A tyrosine near the end of the chain offers a binder both an aromatic ring and a hydroxyl group. It belongs to the target, 5-hydroxyisourate hydrolase from Ridgeia piscesae, and lies on a strand whose backbone is available for pairing.

Target sequence: MANADRLRLLKGHLQTQPTMASGSPLTTHVLDTAQGHPAQNLPITLFRQTAPAQWQQLSSGTTNADGRCPNIISRSEFVNGRYKLTFDTGAYFRQNNQAGFYPYVDVVFEISDPGVHYHVPLLLSPFGYSTYRGS

Starting 69-residue minibinder: SALSDEEFYDLFEAMLQAALEEVKRENPKGPNEIEIHTVFANPDGDEIYAEAKVYADGKVYFRFRKVRN

Predicted starting complex, target first:
Amino acid sequence: MANADRLRLLKGHLQTQPTMASGSPLTTHVLDTAQGHPAQNLPITLFRQTAPAQWQQLSSGTTNADGRCPNIISRSEFVNGRYKLTFDTGAYFRQNNQAGFYPYVDVVFEISDPGVHYHVPLLLSPFGYSTYRGS
Amino acid sequence: SALSDEEFYDLFEAMLQAALEEVKRENPKGPNEIEIHTVFANPDGDEIYAEAKVYADGKVYFRFRKVRN
């Protein structure tokens, strides 16, 4: 598949899918950039750090057909701290009969103002990934 | 892991363009600056780390570095 076709498919998905989570404090979005569509059924786990090298699991879920995982954390639970999103990219590629270089991807970030919205997506291919912090 | 240089750059471009489109979709009122972090494995087994800064005027600046084990 050529890059122009991947981009056309992704633009179509993004333009037809409303942004869901204006009230949620933390959102994510997983896109399969090699196939040109959202990454569905990708397992995600959210942790908060409790001590050096120690993580408390707060929630888990899988991405829906839009590549999103709504309600990953509530406002009352979202406090200052260091968080980790673990994306089970290995499970995603295996269920699609593909091989990926990364068996999972961790995105670690600091929250110093839990009253605002954070968007931490994953743009994924078999040999690489991108993320950013949006709001 | 046997992707050519051209195939690596095609995948990087696809990821970057997808990130730029997702930024537009998720930030319609726009932050003034968004930093995109990209990691990919090249055929030599090194990880390449790329940062792109996207500004409200549409300018994009790139920085690349090799990440070693």

The binder's first strand pairs with target residues Phe127 to Thr131, while its first helix lies against target Leu31, Thr33, Leu123 and that tyrosine, Tyr132. All structures and outcomes here are computed predictions, with no binding measured. Each step makes replacements in the parent sequence, meaning the best binder so far.

## Step 1

Problem: Is it correct that the variant with p.Glu13Thr, p.Gln17Met, p.Glu22Arg and p.Ile36Asn outperforms the parent sequence in predicted binding?

Solution: Incorrect; it underperforms badly, with no reliable pose. In the parent's helix, Glu22 hydrogen-bonds to target His29, His119 and Tyr132, and strand residue Ile36 rests against that tyrosine. Reversing the first's charge and making the second polar may disrupt both contacts.

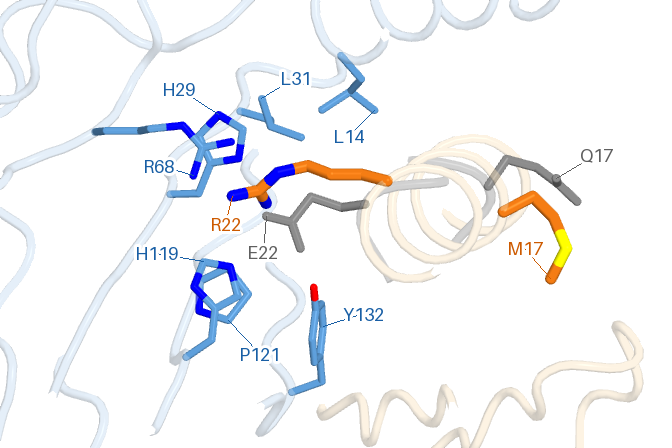
Replacements p.Glu22Arg and p.Gln17Met overlaid on the parent pose near target His29, His119 and Tyr132, with old side chains gray, new ones orange and target residues blue. Here and below, any dashes link polar atoms that lie close in one sampled model; the text goes by what most predictions agree on, which may be fewer bonds.

## Step 2

Problem: Comment on whether combining p.Asp10Glu, p.Arg25Lys and p.Ala41Lys favours or disfavours binding.

Solution: It disfavours predicted binding. Binder Arg25 hydrogen-bonds from the helix to the backbone of target Leu14 and Gln17. Lysine, lacking the branched donor group, loses both bonds, which may contribute. The pose also shifts, although binder Lys41 keeps alanine's contacts and Glu10 stays peripheral.

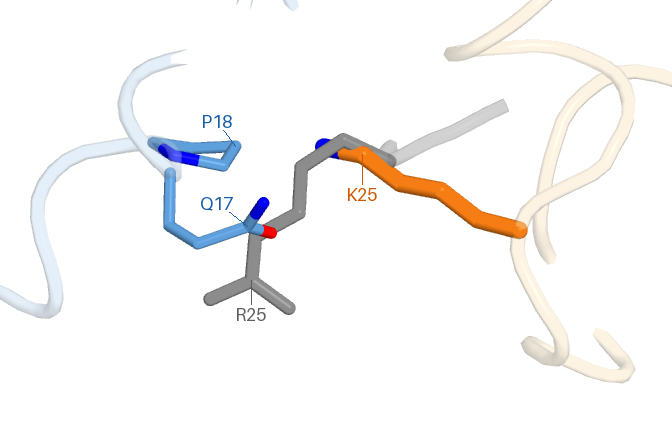
Replacement p.Arg25Lys near target Gln17 and Pro18, with the parent overlaid on the new pose.

## Step 3

Problem: Do p.Glu22Phe, p.Val23Leu and p.Phe40Tyr together help or hurt?

Solution: They hurt greatly in the prediction, leaving no dependable pose. The binder gives up Glu22's hydrogen-bonding group, enlarges Val23 against target Tyr132, and adds a hydroxyl to the lightly engaged strand residue Phe40. Their effects cannot be separated.

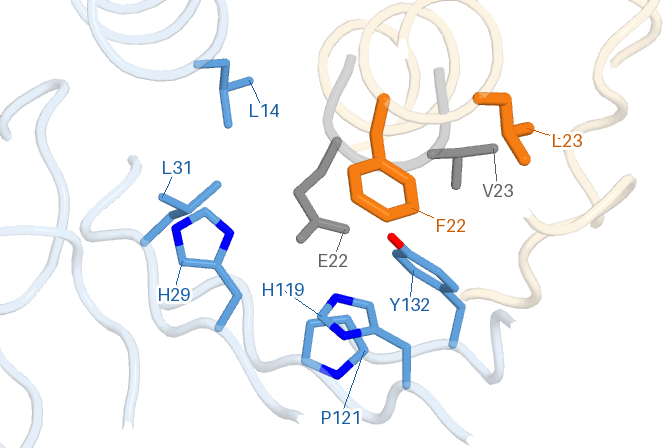
Replacements p.Glu22Phe and p.Val23Leu overlaid on the parent pose near target Leu31 and Tyr132.

## Step 4

Problem: Could p.Met15His, p.Glu22Phe and p.Ile34Leu cost the binder some of its grip?

Solution: No, the predicted grip tightens greatly, and this becomes the parent sequence. Where the binder's helix residue Met15 only packed, histidine's polar ring hydrogen-bonds to target Thr33, Ser125 and Ser130. Binder Phe22 trades hydrogen bonds for hydrophobic contact with target Leu14, Leu31, Leu123 and Tyr132, while strand residue Leu34 stays against that tyrosine. Phe22 also appears in step 3, so its companions matter.

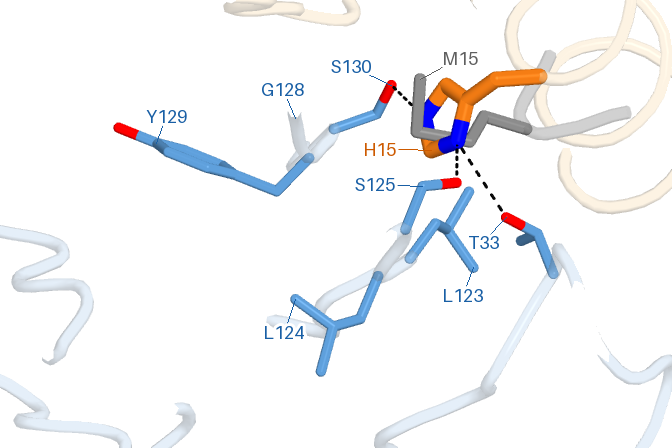
Replacement p.Met15His among target Thr33, Ser125 and Ser130.

## Step 5

Problem: True or false: p.Leu3Phe, p.Val23Ile and p.Ala41Pro would favour binding relative to the parent sequence.

Solution: False; they strongly disfavour predicted binding, and placement becomes uncertain. Binder Ala41 shares a backbone hydrogen bond with target Phe127. Proline, rigid and without an amide hydrogen, plausibly disturbs that strand pairing, though the larger side chains facing target Phe127 and Tyr132 may contribute.

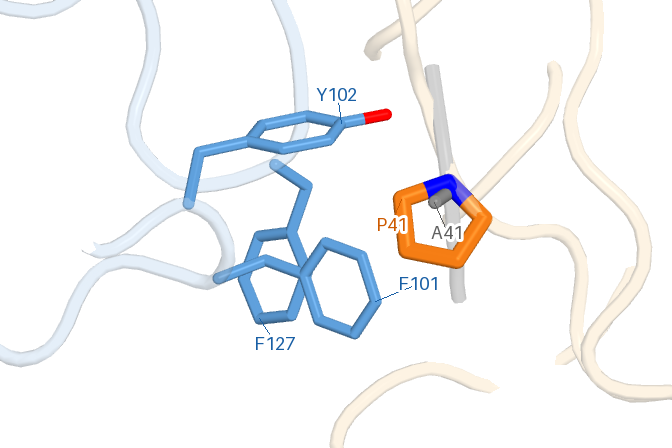
Replacement p.Ala41Pro overlaid on the parent pose near target Phe101 and Phe127.

## Step 6

Problem: Is it correct that a variant carrying p.Leu3Met, p.Ala19Gln, p.Val23Phe and p.His37Tyr outperforms the parent sequence?

Solution: Incorrect; it is predicted to bind far worse, without a trustworthy pose. The binder's small helix residues Ala19 and Val23 face target Leu123 and Tyr132 respectively, so crowding is one possible cause.

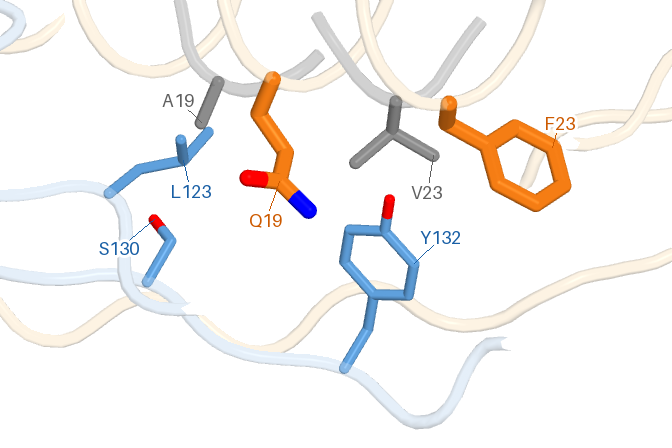
Replacements p.Ala19Gln and p.Val23Phe near target Leu123, Ser130 and Tyr132.

## Step 7

Problem: Comment on whether combining p.Phe22Pro, p.Glu35Ala and p.Thr38Ile favours or disfavours binding.

Solution: It strongly disfavours modelled binding. Binder Pro22 still meets target Tyr132 but loses all three leucines, and proline tends to distort helices. On the binder's strand, Ile38 touches target Ser130 but lacks the hydroxyl for threonine's hydrogen bond.

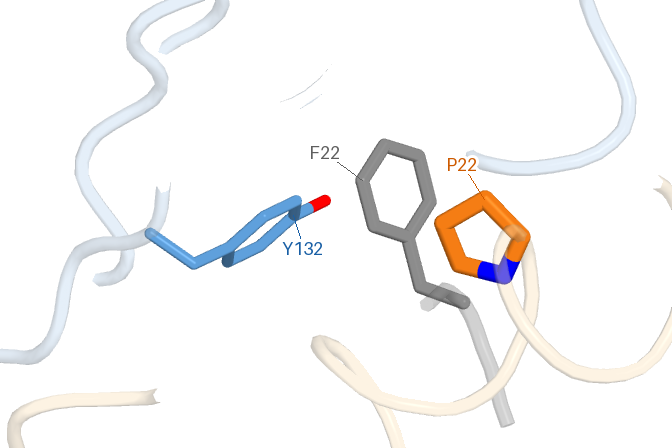
Replacement p.Phe22Pro beside target Tyr132, with the parent overlaid on the new pose.

## Step 8

Problem: Do p.Leu3Tyr, p.Phe22Arg and p.Thr38Asn help or hurt?

Solution: They hurt predicted binding severely, and no convincing pose emerges. Binder Arg22 would bring charge among the target leucines that surround phenylalanine. This echoes step 1, although neither step isolates arginine.

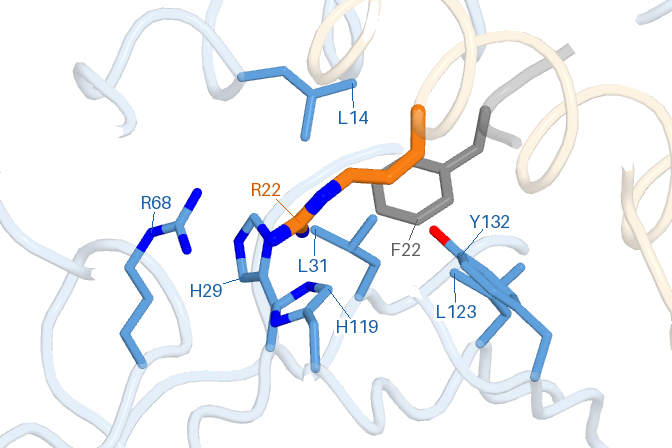
Replacement p.Phe22Arg overlaid on the parent pose near target Leu14, Leu31 and Leu123.

## Step 9

Problem: Could p.Phe22Met, p.Glu35Ser, p.Val39Leu and p.Glu47Tyr cost the binder some grip?

Solution: Yes, the predicted grip loosens. The binder's flexible Met22 keeps target Leu31 and Leu123 but exchanges Leu14 and Tyr132 for His29 and Pro121, perhaps a poorer fit. Binder strand residues Leu39 and Tyr47 gain packing against target Tyr102 and Phe101 respectively, so added contact is no guarantee.

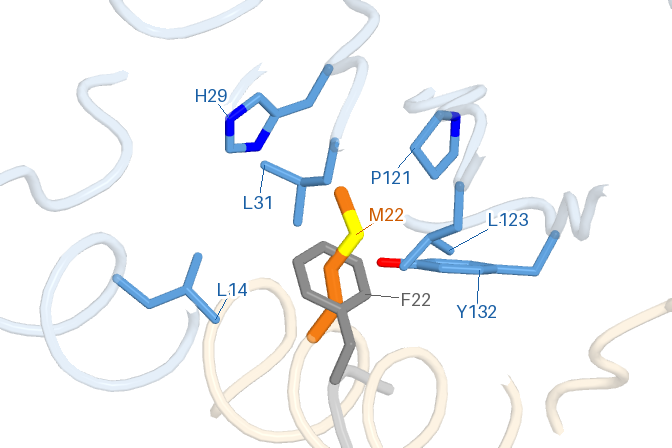
Replacement p.Phe22Met among target His29, Leu31, Pro121 and Leu123.

## Step 10

Problem: True or false: p.Leu3Met, p.Ala19Arg, p.Glu35Tyr and p.Phe40Arg would favour binding.

Solution: False; they greatly disfavour computed binding and leave the pose unresolved. The parent's strand residue Phe40 lies against target Ser125, Phe127 and Gly128, and its Ala19 grazes target Leu123. Long, charged arginines may suit neither spot.

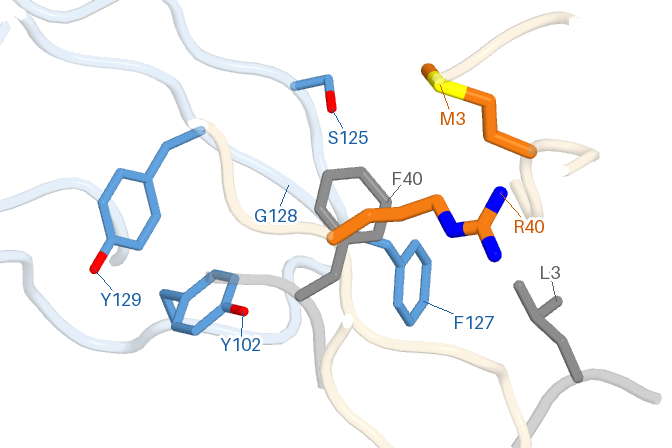
Replacements p.Phe40Arg and p.Leu3Met near target Ser125, Phe127 and Gly128.

## Step 11

Problem: Is it correct that the variant with p.Ala2Gly, p.Ala18Thr, p.Phe22Ile and p.Ile36Val outperforms the parent sequence?

Solution: Correct; it is predicted to bind better and becomes the parent sequence. Binder Ile22 leaves target Tyr132 but adds Leu10 to the three leucines already contacted, a plausible match for a branched hydrocarbon. Binder Thr18 keeps alanine's contact with target Thr33, Val36 stays marginal, and Gly2 makes no lasting contact. No single replacement can take the credit.

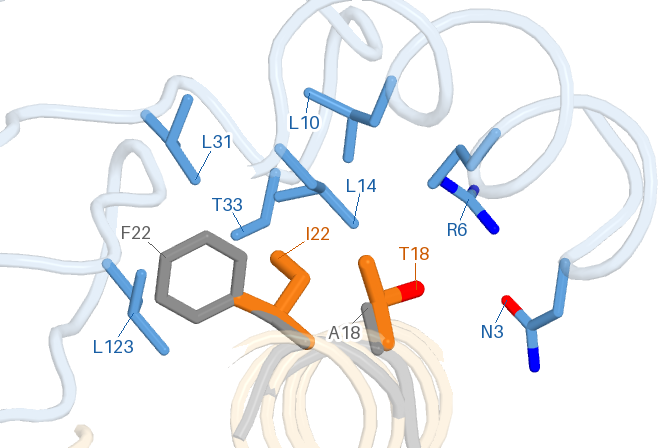
Replacements p.Phe22Ile and p.Ala18Thr near target Leu10, Leu14, Leu31 and Thr33.

## Step 12

Problem: Comment on whether combining p.Val23Ile, p.Arg25Trp, p.Val39Phe and p.Ala41Tyr favours or disfavours binding.

Solution: It heavily disfavours predicted binding. Binder Trp25 removes a positive charge beside target Lys11, and both strand replacements keep their backbone bonds. Binder Ile23 reaches target Leu123 as Ile22 loses it. These modest changes do not explain so large a decline.

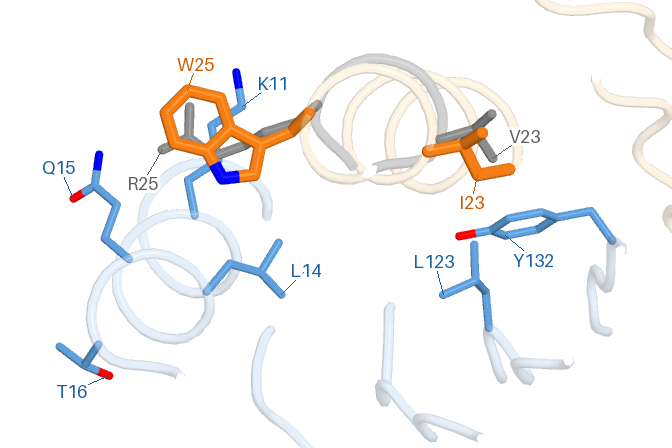
Replacements p.Arg25Trp and p.Val23Ile near target Lys11, Leu123 and Tyr132.

## Step 13

Problem: Do p.Ala14Gly, p.Ala19Lys, p.Glu35Lys and p.Val39Ala help or hurt?

Solution: They hurt greatly in the prediction. Binder Lys19 extends to hydrogen-bond with target Thr33 and Ser125, while binder His15 loses its bond to that threonine, suggesting competition for one polar patch. Glycine may also destabilise the helix, and binder Leu3 loses target Phe127.

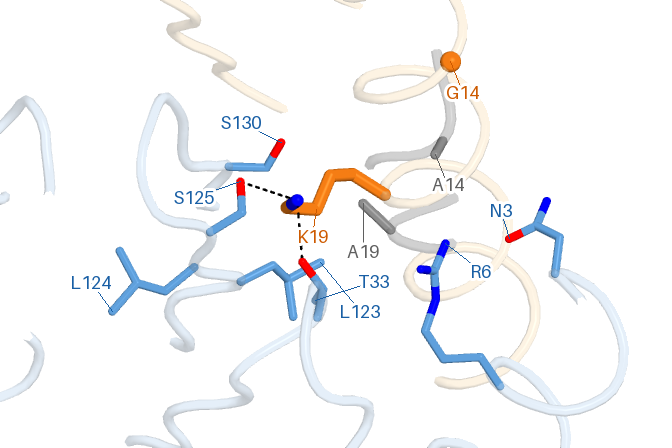
Replacements p.Ala19Lys and p.Ala14Gly near target Arg6, Thr33 and Ser125.

## Step 14

Problem: Could p.Ala14Leu, p.Ile22Phe and p.Thr38Gly cost the binder some grip?

Solution: No, the modelled grip tightens, giving a new parent sequence. Where alanine only brushed the target's helix, binder Leu14 nestles against its Asn3, Arg6, Leu7 and Leu10, and reaches target Thr33. Binder Phe22 now meets target Leu14, His119 and Tyr132. The added packing may outweigh the hydrogen bonds lost from binder position 38 to target Ser130 and from binder His15 to target Ser125.

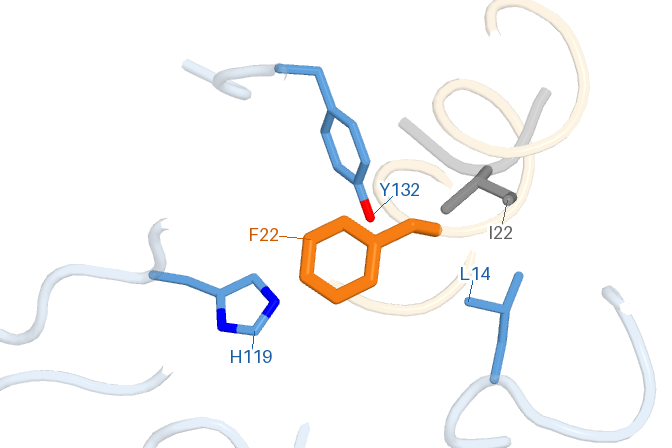
Replacement p.Ile22Phe near target Leu14, His119 and Tyr132, with the parent overlaid on the new pose.

## Step 15

Problem: True or false: p.Leu3Thr, p.Asp10Asn, p.Val39Ile and p.Ala41Leu would favour binding.

Solution: False; they strongly disfavour predicted binding. In the binder's opening loop, the smaller, polar Thr3 loses leucine's contact with target Phe127. Yet the other replaced positions keep their backbone hydrogen bonds, so the contacts explain the drop only partly.

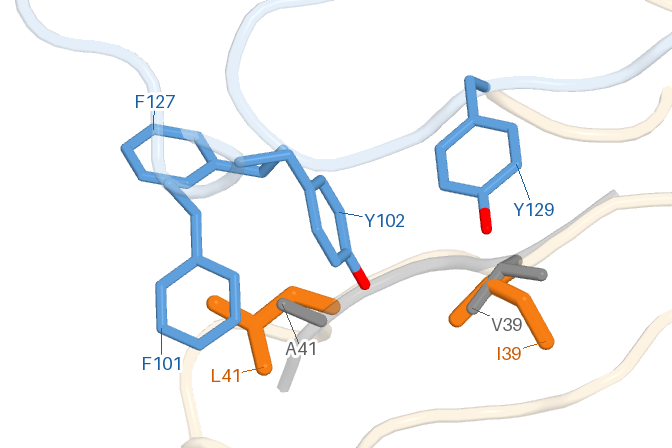
Replacements p.Val39Ile and p.Ala41Leu near target Phe101, Phe127 and Tyr129.

## Step 16

Problem: Is it correct that a variant carrying p.Gln17Glu, p.Phe22Ile, p.Val36Arg and p.Gly38Pro outperforms the parent sequence?

Solution: Incorrect; predicted binding is far worse, with no credible pose. Binder Pro38 may distort the pairing strand, while Arg36 and Glu17 put charges where neutral residues met target Tyr132 and Leu7. Binder Ile22 is tolerated in step 11, making it a less likely cause.

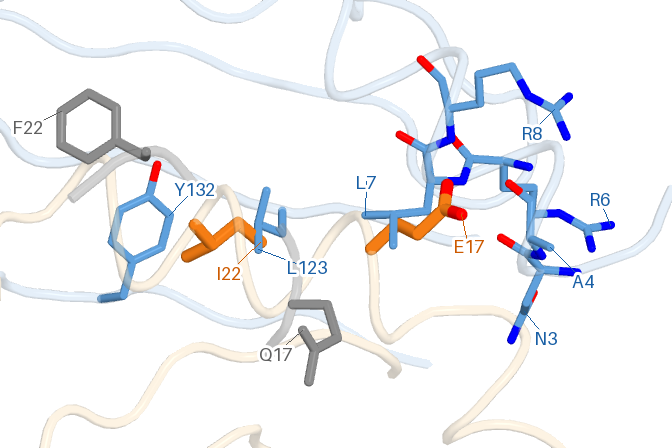
Replacements p.Phe22Ile and p.Gln17Glu overlaid on the parent pose near target Leu7, Leu123 and Tyr132.

## What the target wants

The best design comes from step 14 and is predicted to bind far better than the start, with a confidently modelled interface. It carries p.Ala2Gly, p.Ala14Leu, p.Met15His, p.Ala18Thr, p.Glu22Phe, p.Ile34Leu, p.Ile36Val and p.Thr38Gly.

Final sequence: SGLSDEEFYDLFELHLQTALEFVKRENPKGPNELEVHGVFANPDGDEIYAEAKVYADGKVYFRFRKVRN

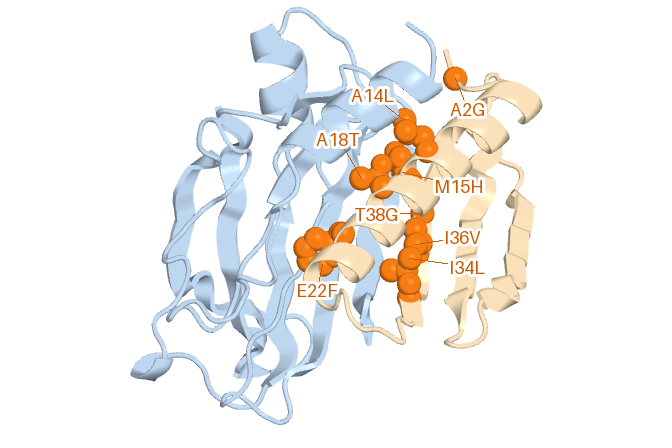
The final complex, with the target pale blue, the binder pale orange and side chains that differ from the start as orange spheres.

The predictions favour an unbroken binder strand whose positions 33, 35, 37, 39 and 41 pair with the backbone of target Ser135, Arg133, Thr131, Tyr129 and Phe127. Aliphatic side chains at binder positions 34 and 36 cover target Tyr132, and binder Leu3 covers target Phe127.

On the binder's helix, they favour leucine at 14 against the target's helix, histidine at 15 for the hydroxyls of target Thr33 and Ser130, and phenylalanine or isoleucine at 22 for the hydrophobic patch. The best design also keeps a small Ala19, and an Arg25 that bonds to the target backbone.

Because replacements always come in groups, the cautions are inferences. The predictions disfavour proline in the contacting helix or strand, arginine at binder positions 22, 36 or 40, and larger side chains at 19, 23, 39 or 41.